The binder covers a mostly helical surface of the target, a rhodanese domain-containing protein, where exposed leucines and a tyrosine lie among charged side chains. The binder is a nanobody, with three binding loops (CDR1, CDR2 and CDR3) on a supporting framework. All structures and effects on binding here are computed, not measured.

Target: MNSRQAYLQLRTHLLDCNMMEVTPQRLKEEVEKGTSMSIVDLQDAHEYEHSHIPGAVNIEFEKFEVEYTDILRDKDQTIVLYGEYDELGKGSESASTLEAAGYTKVGRVVGGLMGWKEAGYPTDGGRES

Starting nanobody: QVQLVESGGGLVQAGGSLRLSCTASGYTFSRRDFAWYRQAPGKERELVAAILFNGRAGYADSVKGRFTISRDNTKNTVSLQMDSLKPEDTAVYYCNAPARYESESEDYDFWGQGTQVTVSS

Predicted complex (target, then binder):
């Protein structure tokens, strides 16, 4: 048995236990209604520049713990986070950090950026035409 | 560099209690997860308990309800309170600061040298 695998399984359970989940379809509906929210893209800046959910702001996952307070100033605003796809739990970890810091309306986008694309929704980003 | 030093091991009668402590040195204690593992002679090392950076804790089924992991970020310590000890709990106990992600950061896995716990019947 790989002892690291046991830790990672436990960690995933502890991070995901009470997480608010937002489907791409629900997210698109809330944006169309004009709901005030922050959509946070956890990709590396290069990947964000290439492709991201329209309206998302970038906070790289590796810098999240240092940068979020300067960017996400309203603890009562709805905040949804995503990475490229939801492997490894980056969205869940970042959401848990915010919840521990007193943010009250935090969730993750199910399936991340890939889930958004699979639903057929457009992305923003840098494409040379 | 992170160093982990365990203390609090020893010999105890079945049904007794021990409290293990792990003192961490290094600048990122509050941002790290911590875990306790144990290894009995001839057996594989097994996870006992983990506590995340946000204070959430989880336990192996074999110790649930008997062991409590906790952290004190002001003293840079992680503790394992072990109650209702059984002879089967006899092992070397290791403090661990696990790497959270292998492939995306320089997030190293750190281990203490271990402390012996012996539970006599």
């Amino acid at each position: 048995m790989n002892s690291r695998q046991a830790y990672l399984q436990l960690r995933t359970h502890l991070l995901d236990c009470n997480m608010m989940e937002v489907t791409p379809q629900r997210l698109k509906e809330e944006v169309e209604k004009g709901t005030s929210m922050s959509i946070v893209d956890l990709q590396d800046a290069h990947e964000y520049e290439h492709s991201h959910i329209p309206g998302a702001v970038n906070i790289e996952f590796e810098k999240f713990e240092v940068e979020y307070t300067d960017i996400l100033r309203d603890k009562d605003q709805t905040i949804v986070l995503y990475g490229e796809y939801d492997e490894l739990g980056k969205g869940s970890e970042s959401a848990s950090t915010l919840e521990a810091a007193g943010y009250t309306k935090v969730g993750r986008v199910v399936g991340g950026l890939m889930g958004w694309k699979e639903a057929g929704y457009p992305t923003d980003g840098g494409r040379e035409s | 560099q992170v160093q982990l030093v365990e203390s609090g091991g020893g010999l105890v009668q079945a049904g007794g209690s021990l409290r293990l402590s792990c003192t961490a040195s290094g600048y990122t204690f509050s941002r790290r997860d911590f875990a306790w593992y144990r290894q009995a002679p001839g057996k594989e090392r097994e996870l006992v308990a983990a506590i995340l950076f946000n204070g959430r804790a989880g336990y192996a089924d074999s110790v649930k309800g008997r062991f409590t992991i906790s952290r004190d970020n002001t003293k840079n310590t992680v503790s394992l309170q072990m109650d209702s000890l059984k002879p089967e709990d006899t092992a070397v106990y290791y403090c661990n600061a696990p790497a959270r992600y292998e492939s995306e950061s320089e997030d190293y896995d750190f281990w203490g040298q271990g402390t012996q716990v012996t539970v006599s019947s």

Numbering runs sequentially along each chain, without an antibody scheme. Mutations are always in the nanobody, and each mutant is compared with the template, the best design so far.

Problem: What does Pro98Ile do in CDR3?

Solution: It is predicted to bind worse. Pro98 rests against the target's Tyr7, whereas the mutant cannot be placed reliably, leaving the cause unclear.

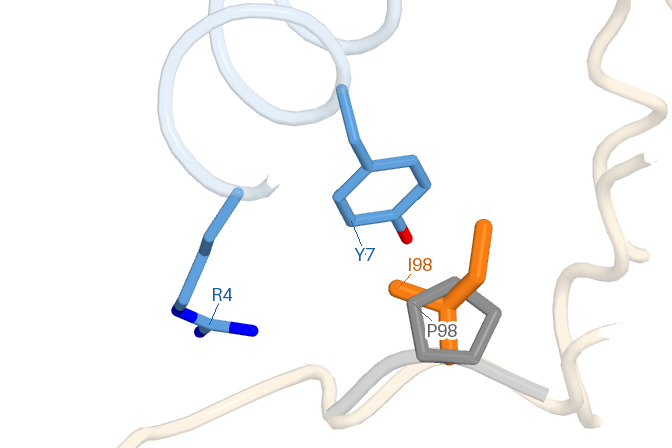
Pro98Ile overlaid on the template's pose near Arg4 and Tyr7, with the old side chain gray, the new one orange and target residues blue. In every panel, a dashed line is a polar contact in that particular model; a bond that most other predictions lack is treated as absent in the text.

Problem: What follows from Asp33Asn in CDR1 with Tyr101Phe in CDR3?

Solution: Predicted affinity is about unchanged, and the template stays. Asn33 keeps the hydrogen bond to the target's Tyr7 but, being neutral, loses the salt bridge to Arg11. Phe101 lacks the hydroxyl that bonded to the target's Glu93 and adds Phe61, Gly89 and Lys90 to its Leu88 contact. Gains and losses may cancel.

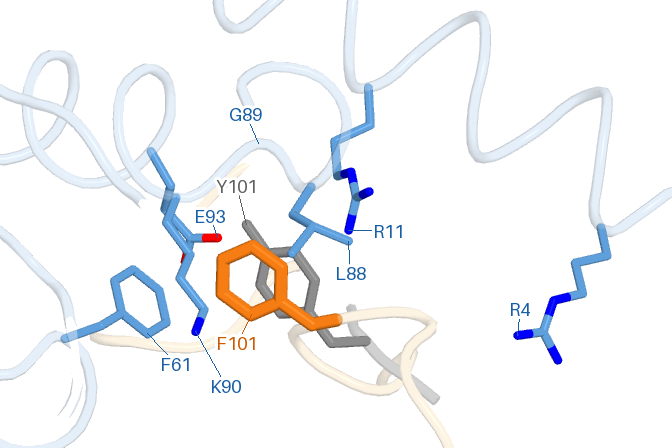
Tyr101Phe with the target's Phe61, Leu88, Gly89, Lys90 and Glu93.

Problem: How does Leu52Thr in CDR2 fare with Glu104Asp in CDR3?

Solution: The pair scores below the template, with no dependable pose. Leu52 lies against the target's Arg11, Leu14 and Leu15, while Glu104 forms a salt bridge to its Lys90. Either shorter replacement might fall short of its partners.

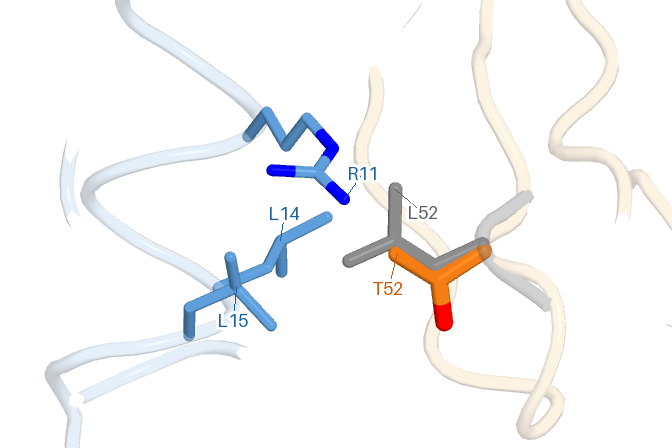
Leu52Thr overlaid on the template's pose by the target's Arg11, Leu14 and Leu15.

Problem: What about Gly58Ala with Tyr59Lys, both in CDR2?

Solution: They are expected to hurt, and the mutant's placement is uncertain. Both original residues only graze the target's Leu10, with Gly58 also brushing Leu14, so contacts explain little.

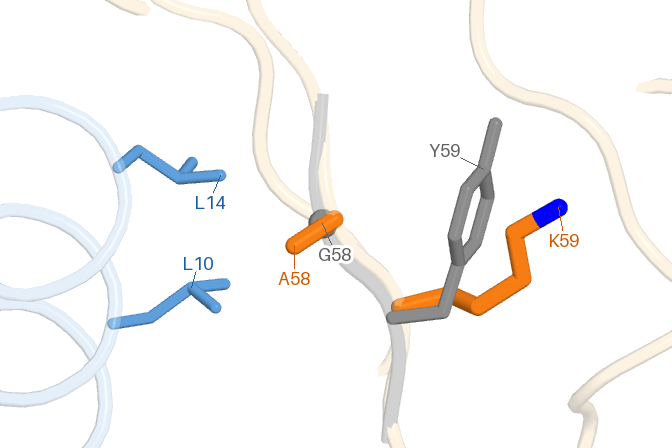
Gly58Ala and Tyr59Lys overlaid on the template's pose near the target's Leu10 and Leu14.

Problem: What happens with Arg31Leu in CDR1 and Arg100Asn in CDR3?

Solution: The result is a predicted loss, without a trustworthy pose. Arg31 hardly reaches the target's Glu65, but Arg100 packs against its like-charged Arg11 and pairs with Glu93. Losing that salt bridge could outweigh any relief from repulsion, though the mutations are not separated.

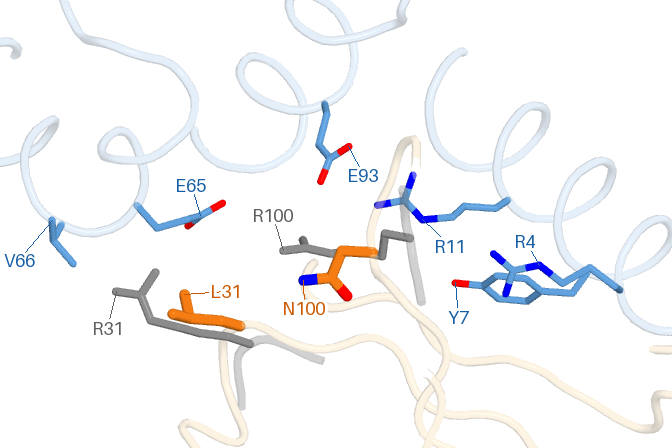
Arg100Asn and Arg31Leu with the target's Arg11, Glu65 and Glu93.

Problem: How do Asn54Leu and Tyr59Asp act together in CDR2?

Solution: The mutant is predicted to bind far better and becomes the template. Asn54 made a hydrogen bond to the target's Ser96. In a shifted pose, Leu54 nestles against Phe61, Phe64, Glu65 and Glu93, and its backbone bonds to Glu93. Asp59, like the tyrosine, only skims Leu10.

The nanobody's Ser30 and Arg31 also gain bonds to the target's Glu62 and Asp44, respectively. Burying leucine against aromatic rings is a plausible source of the gain, but neither mutation is tested alone.

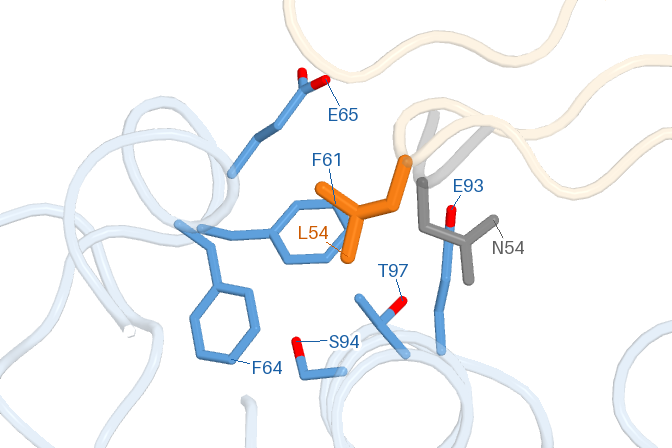
Asn54Leu, with the old binder overlaid on the new pose, near the target's Phe61, Phe64, Glu65 and Glu93.

Problem: What comes of Ser30Lys in CDR1 with Leu52His in CDR2?

Solution: Predicted affinity is much lower, and no convincing pose emerges. Ser30 bonds to the target's Glu62, and Leu52 contacts Arg11, Leu14, Leu15 and now Glu93. A polar ring may suit those leucines poorly, or the long lysine may not fit.

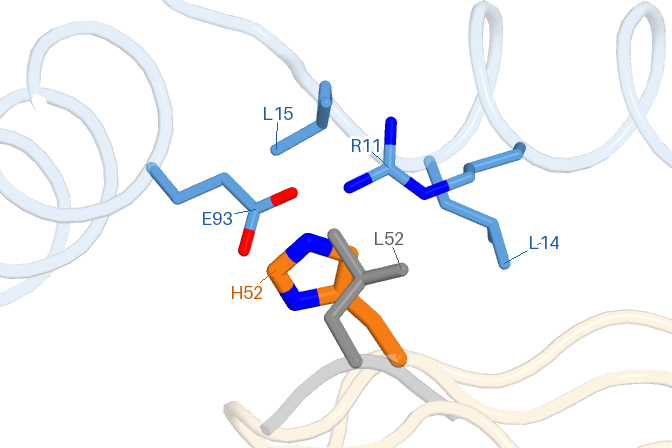
Leu52His with the target's Arg11, Leu14, Leu15 and Glu93.

Problem: What is the effect of Gly55His in CDR2?

Solution: It scores far below the template and cannot be positioned with confidence. Gly55 scarcely meets the target's Glu93, so lost contacts are an unlikely cause. The loop may need glycine's small size or backbone freedom.

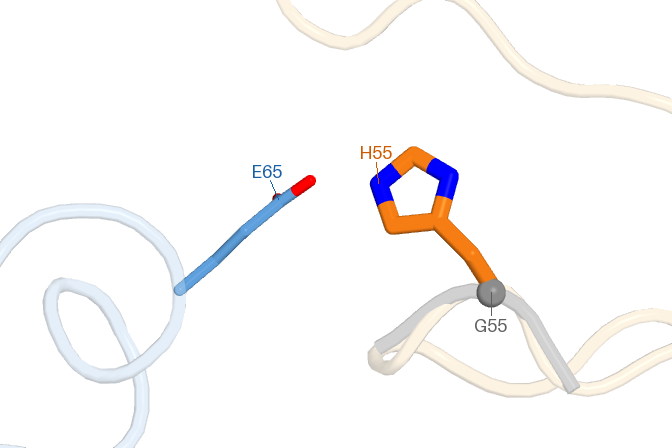
Gly55His overlaid on the template's pose near the target's Glu65.

Problem: What does Pro98Ile do in the current template?

Solution: Here it gives a predicted gain and is carried forward. Like proline, isoleucine leans on the target's Tyr7. The nanobody's Tyr101 picks up the target's Asp86, while Arg31 loses its bridge to Asp44. These contacts do not clearly explain the reversal, but the shifted pose may accommodate a branched side chain better.

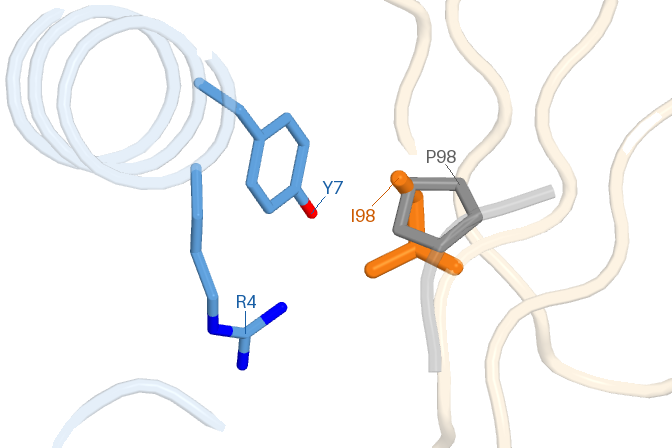
Pro98Ile with the target's Arg4 and Tyr7.

Problem: How does Arg31Gly fare in CDR1?

Solution: It is predicted to bind worse. Arg31 packs against the target's Phe61 and Glu62 and forms a salt bridge with the latter, despite nearby Lys90. Glycine offers only a backbone hydrogen bond to Glu62, suggesting that length and positive charge are useful here.

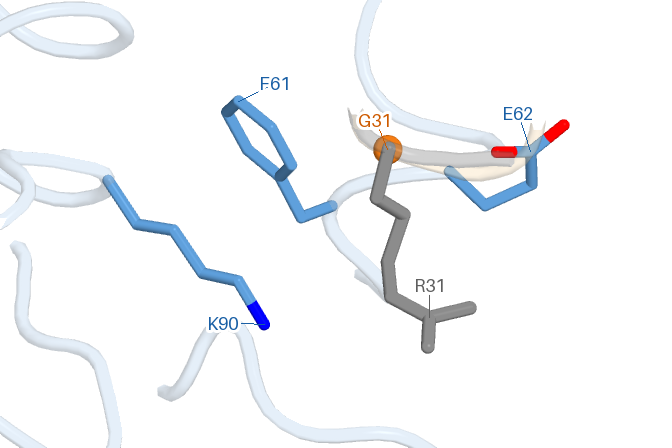
Arg31Gly with the target's Phe61, Glu62 and Lys90.

Problem: What results from Arg56Tyr in CDR2 with Glu104Leu in CDR3?

Solution: The predicted loss is large. Arg56 bonds to the target's Ser96 and the backbone of Leu14, whereas Tyr56 touches Leu15 and Asn18 and bonds to Glu99. Leu104 removes a like-charge approach to the target's Glu47 but finds no lasting partner. The pose moves, costing the nanobody's Ser30 and Arg31 contacts around Phe61 and Glu62, which may explain the drop.

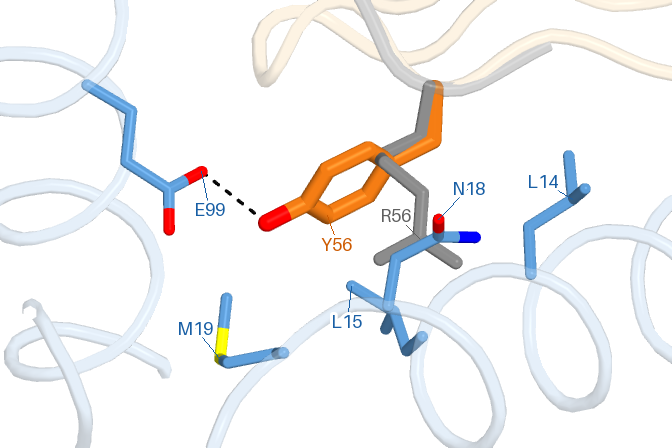
Arg56Tyr, with the old binder overlaid on the new pose, near the target's Leu14, Leu15, Asn18 and Glu99.

Problem: What about Arg31Gln in CDR1 with Gly55Glu in CDR2?

Solution: The mutant scores far below the template, its pose unresolved. Glutamine cannot keep the salt bridge to the target's Glu62, and glutamate replaces glycine with an acid near the target's Glu93. Either could be responsible.

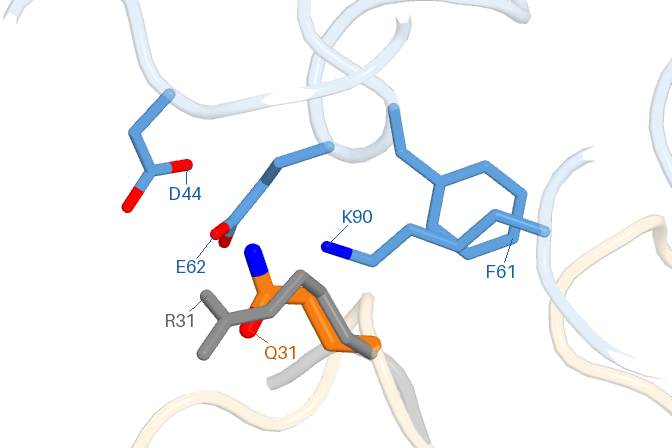
Arg31Gln overlaid on the template's pose by the target's Asp44, Phe61, Glu62 and Lys90.

Problem: What does Leu52Phe do in CDR2?

Solution: It is expected to hurt badly. Phenylalanine keeps all of leucine's target partners and adds Tyr7, while the nanobody's Tyr101 loses Asp86. The contacts hardly account for so large a drop; perhaps the rigid ring crowds a spot that fits leucine.

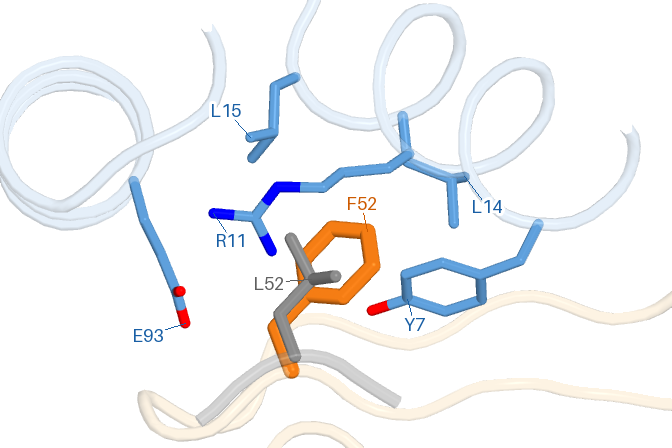
Leu52Phe with the target's Tyr7, Arg11, Leu14, Leu15 and Glu93.

Problem: How does Arg31Lys in CDR1 combine with Tyr101Leu in CDR3?

Solution: Predicted affinity is higher, and this becomes the template. Lys31 retains the packing against the target's Phe61 and Glu62, but its salt bridge goes to Asp44 instead of Glu62. Leu101 trades tyrosine's contacts with the target's Tyr85 and Asp86 for Arg11, whose hydrocarbon stem can suit leucine. Either mutation, or both, may supply the gain.

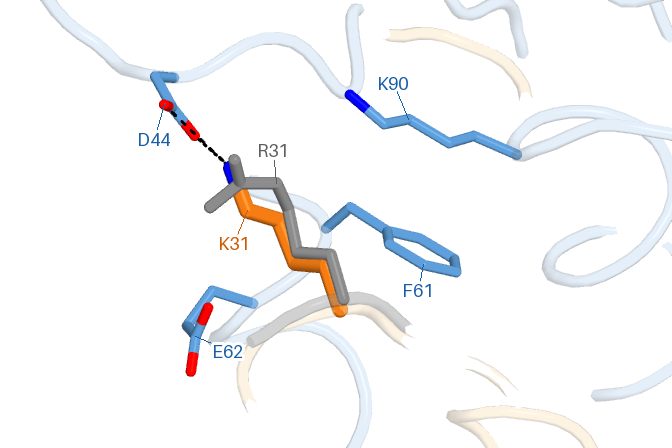
Arg31Lys with the target's Asp44, Phe61, Glu62 and Lys90.

Problem: What follows from Arg56Ile in CDR2?

Solution: It is predicted to bind far worse, and no reliable pose is found. Isoleucine's side chain cannot make arginine's hydrogen bonds to the target's Ser96 and Leu14 backbone. Together with the tyrosine mutant, this suggests a need for a long, flexible donor.

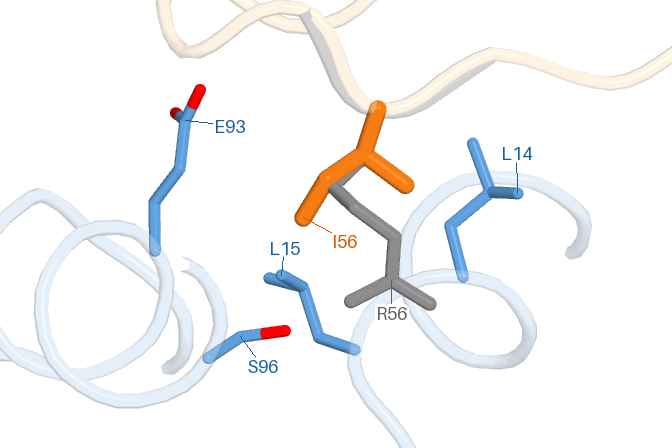
Arg56Ile overlaid on the template's pose by the target's Leu14, Leu15, Glu93 and Ser96.

The best design carries Arg31Lys, Asn54Leu, Tyr59Asp, Pro98Ile and Tyr101Leu. Its modelled interface is confident, and it is predicted to bind far better than the starting nanobody.

Final nanobody: QVQLVESGGGLVQAGGSLRLSCTASGYTFSKRDFAWYRQAPGKERELVAAILFLGRAGDADSVKGRFTISRDNTKNTVSLQMDSLKPEDTAVYYCNAIARLESESEDYDFWGQGTQVTVSS

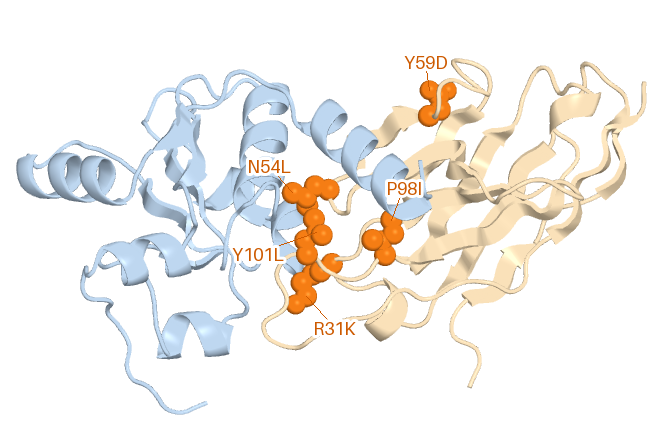
The final complex, target pale blue and nanobody pale orange, with side chains that differ from the start as orange spheres.

For this target, the predictions favor aliphatic side chains on the helices: nanobody Leu52 against the target's Leu14 and Leu15, Leu54 against Phe61 and Phe64, and, in the shifted pose, Ile98 against Tyr7. Leu101 against Arg11 also fits, though it and Leu54 are each tested only in a pair.

Around these, they favor a long positive side chain at nanobody position 31, facing the target's Asp44 and Glu62, and arginine at 56, bonding to Ser96 and the Leu14 backbone. The nanobody's Ser30, Asp33 and Glu102 add polar links to the target's Glu62, Arg11 and the backbone around Tyr85, respectively. The predictions argue against rings at 52, replacing Gly55, and removing the charge at 31 or 56.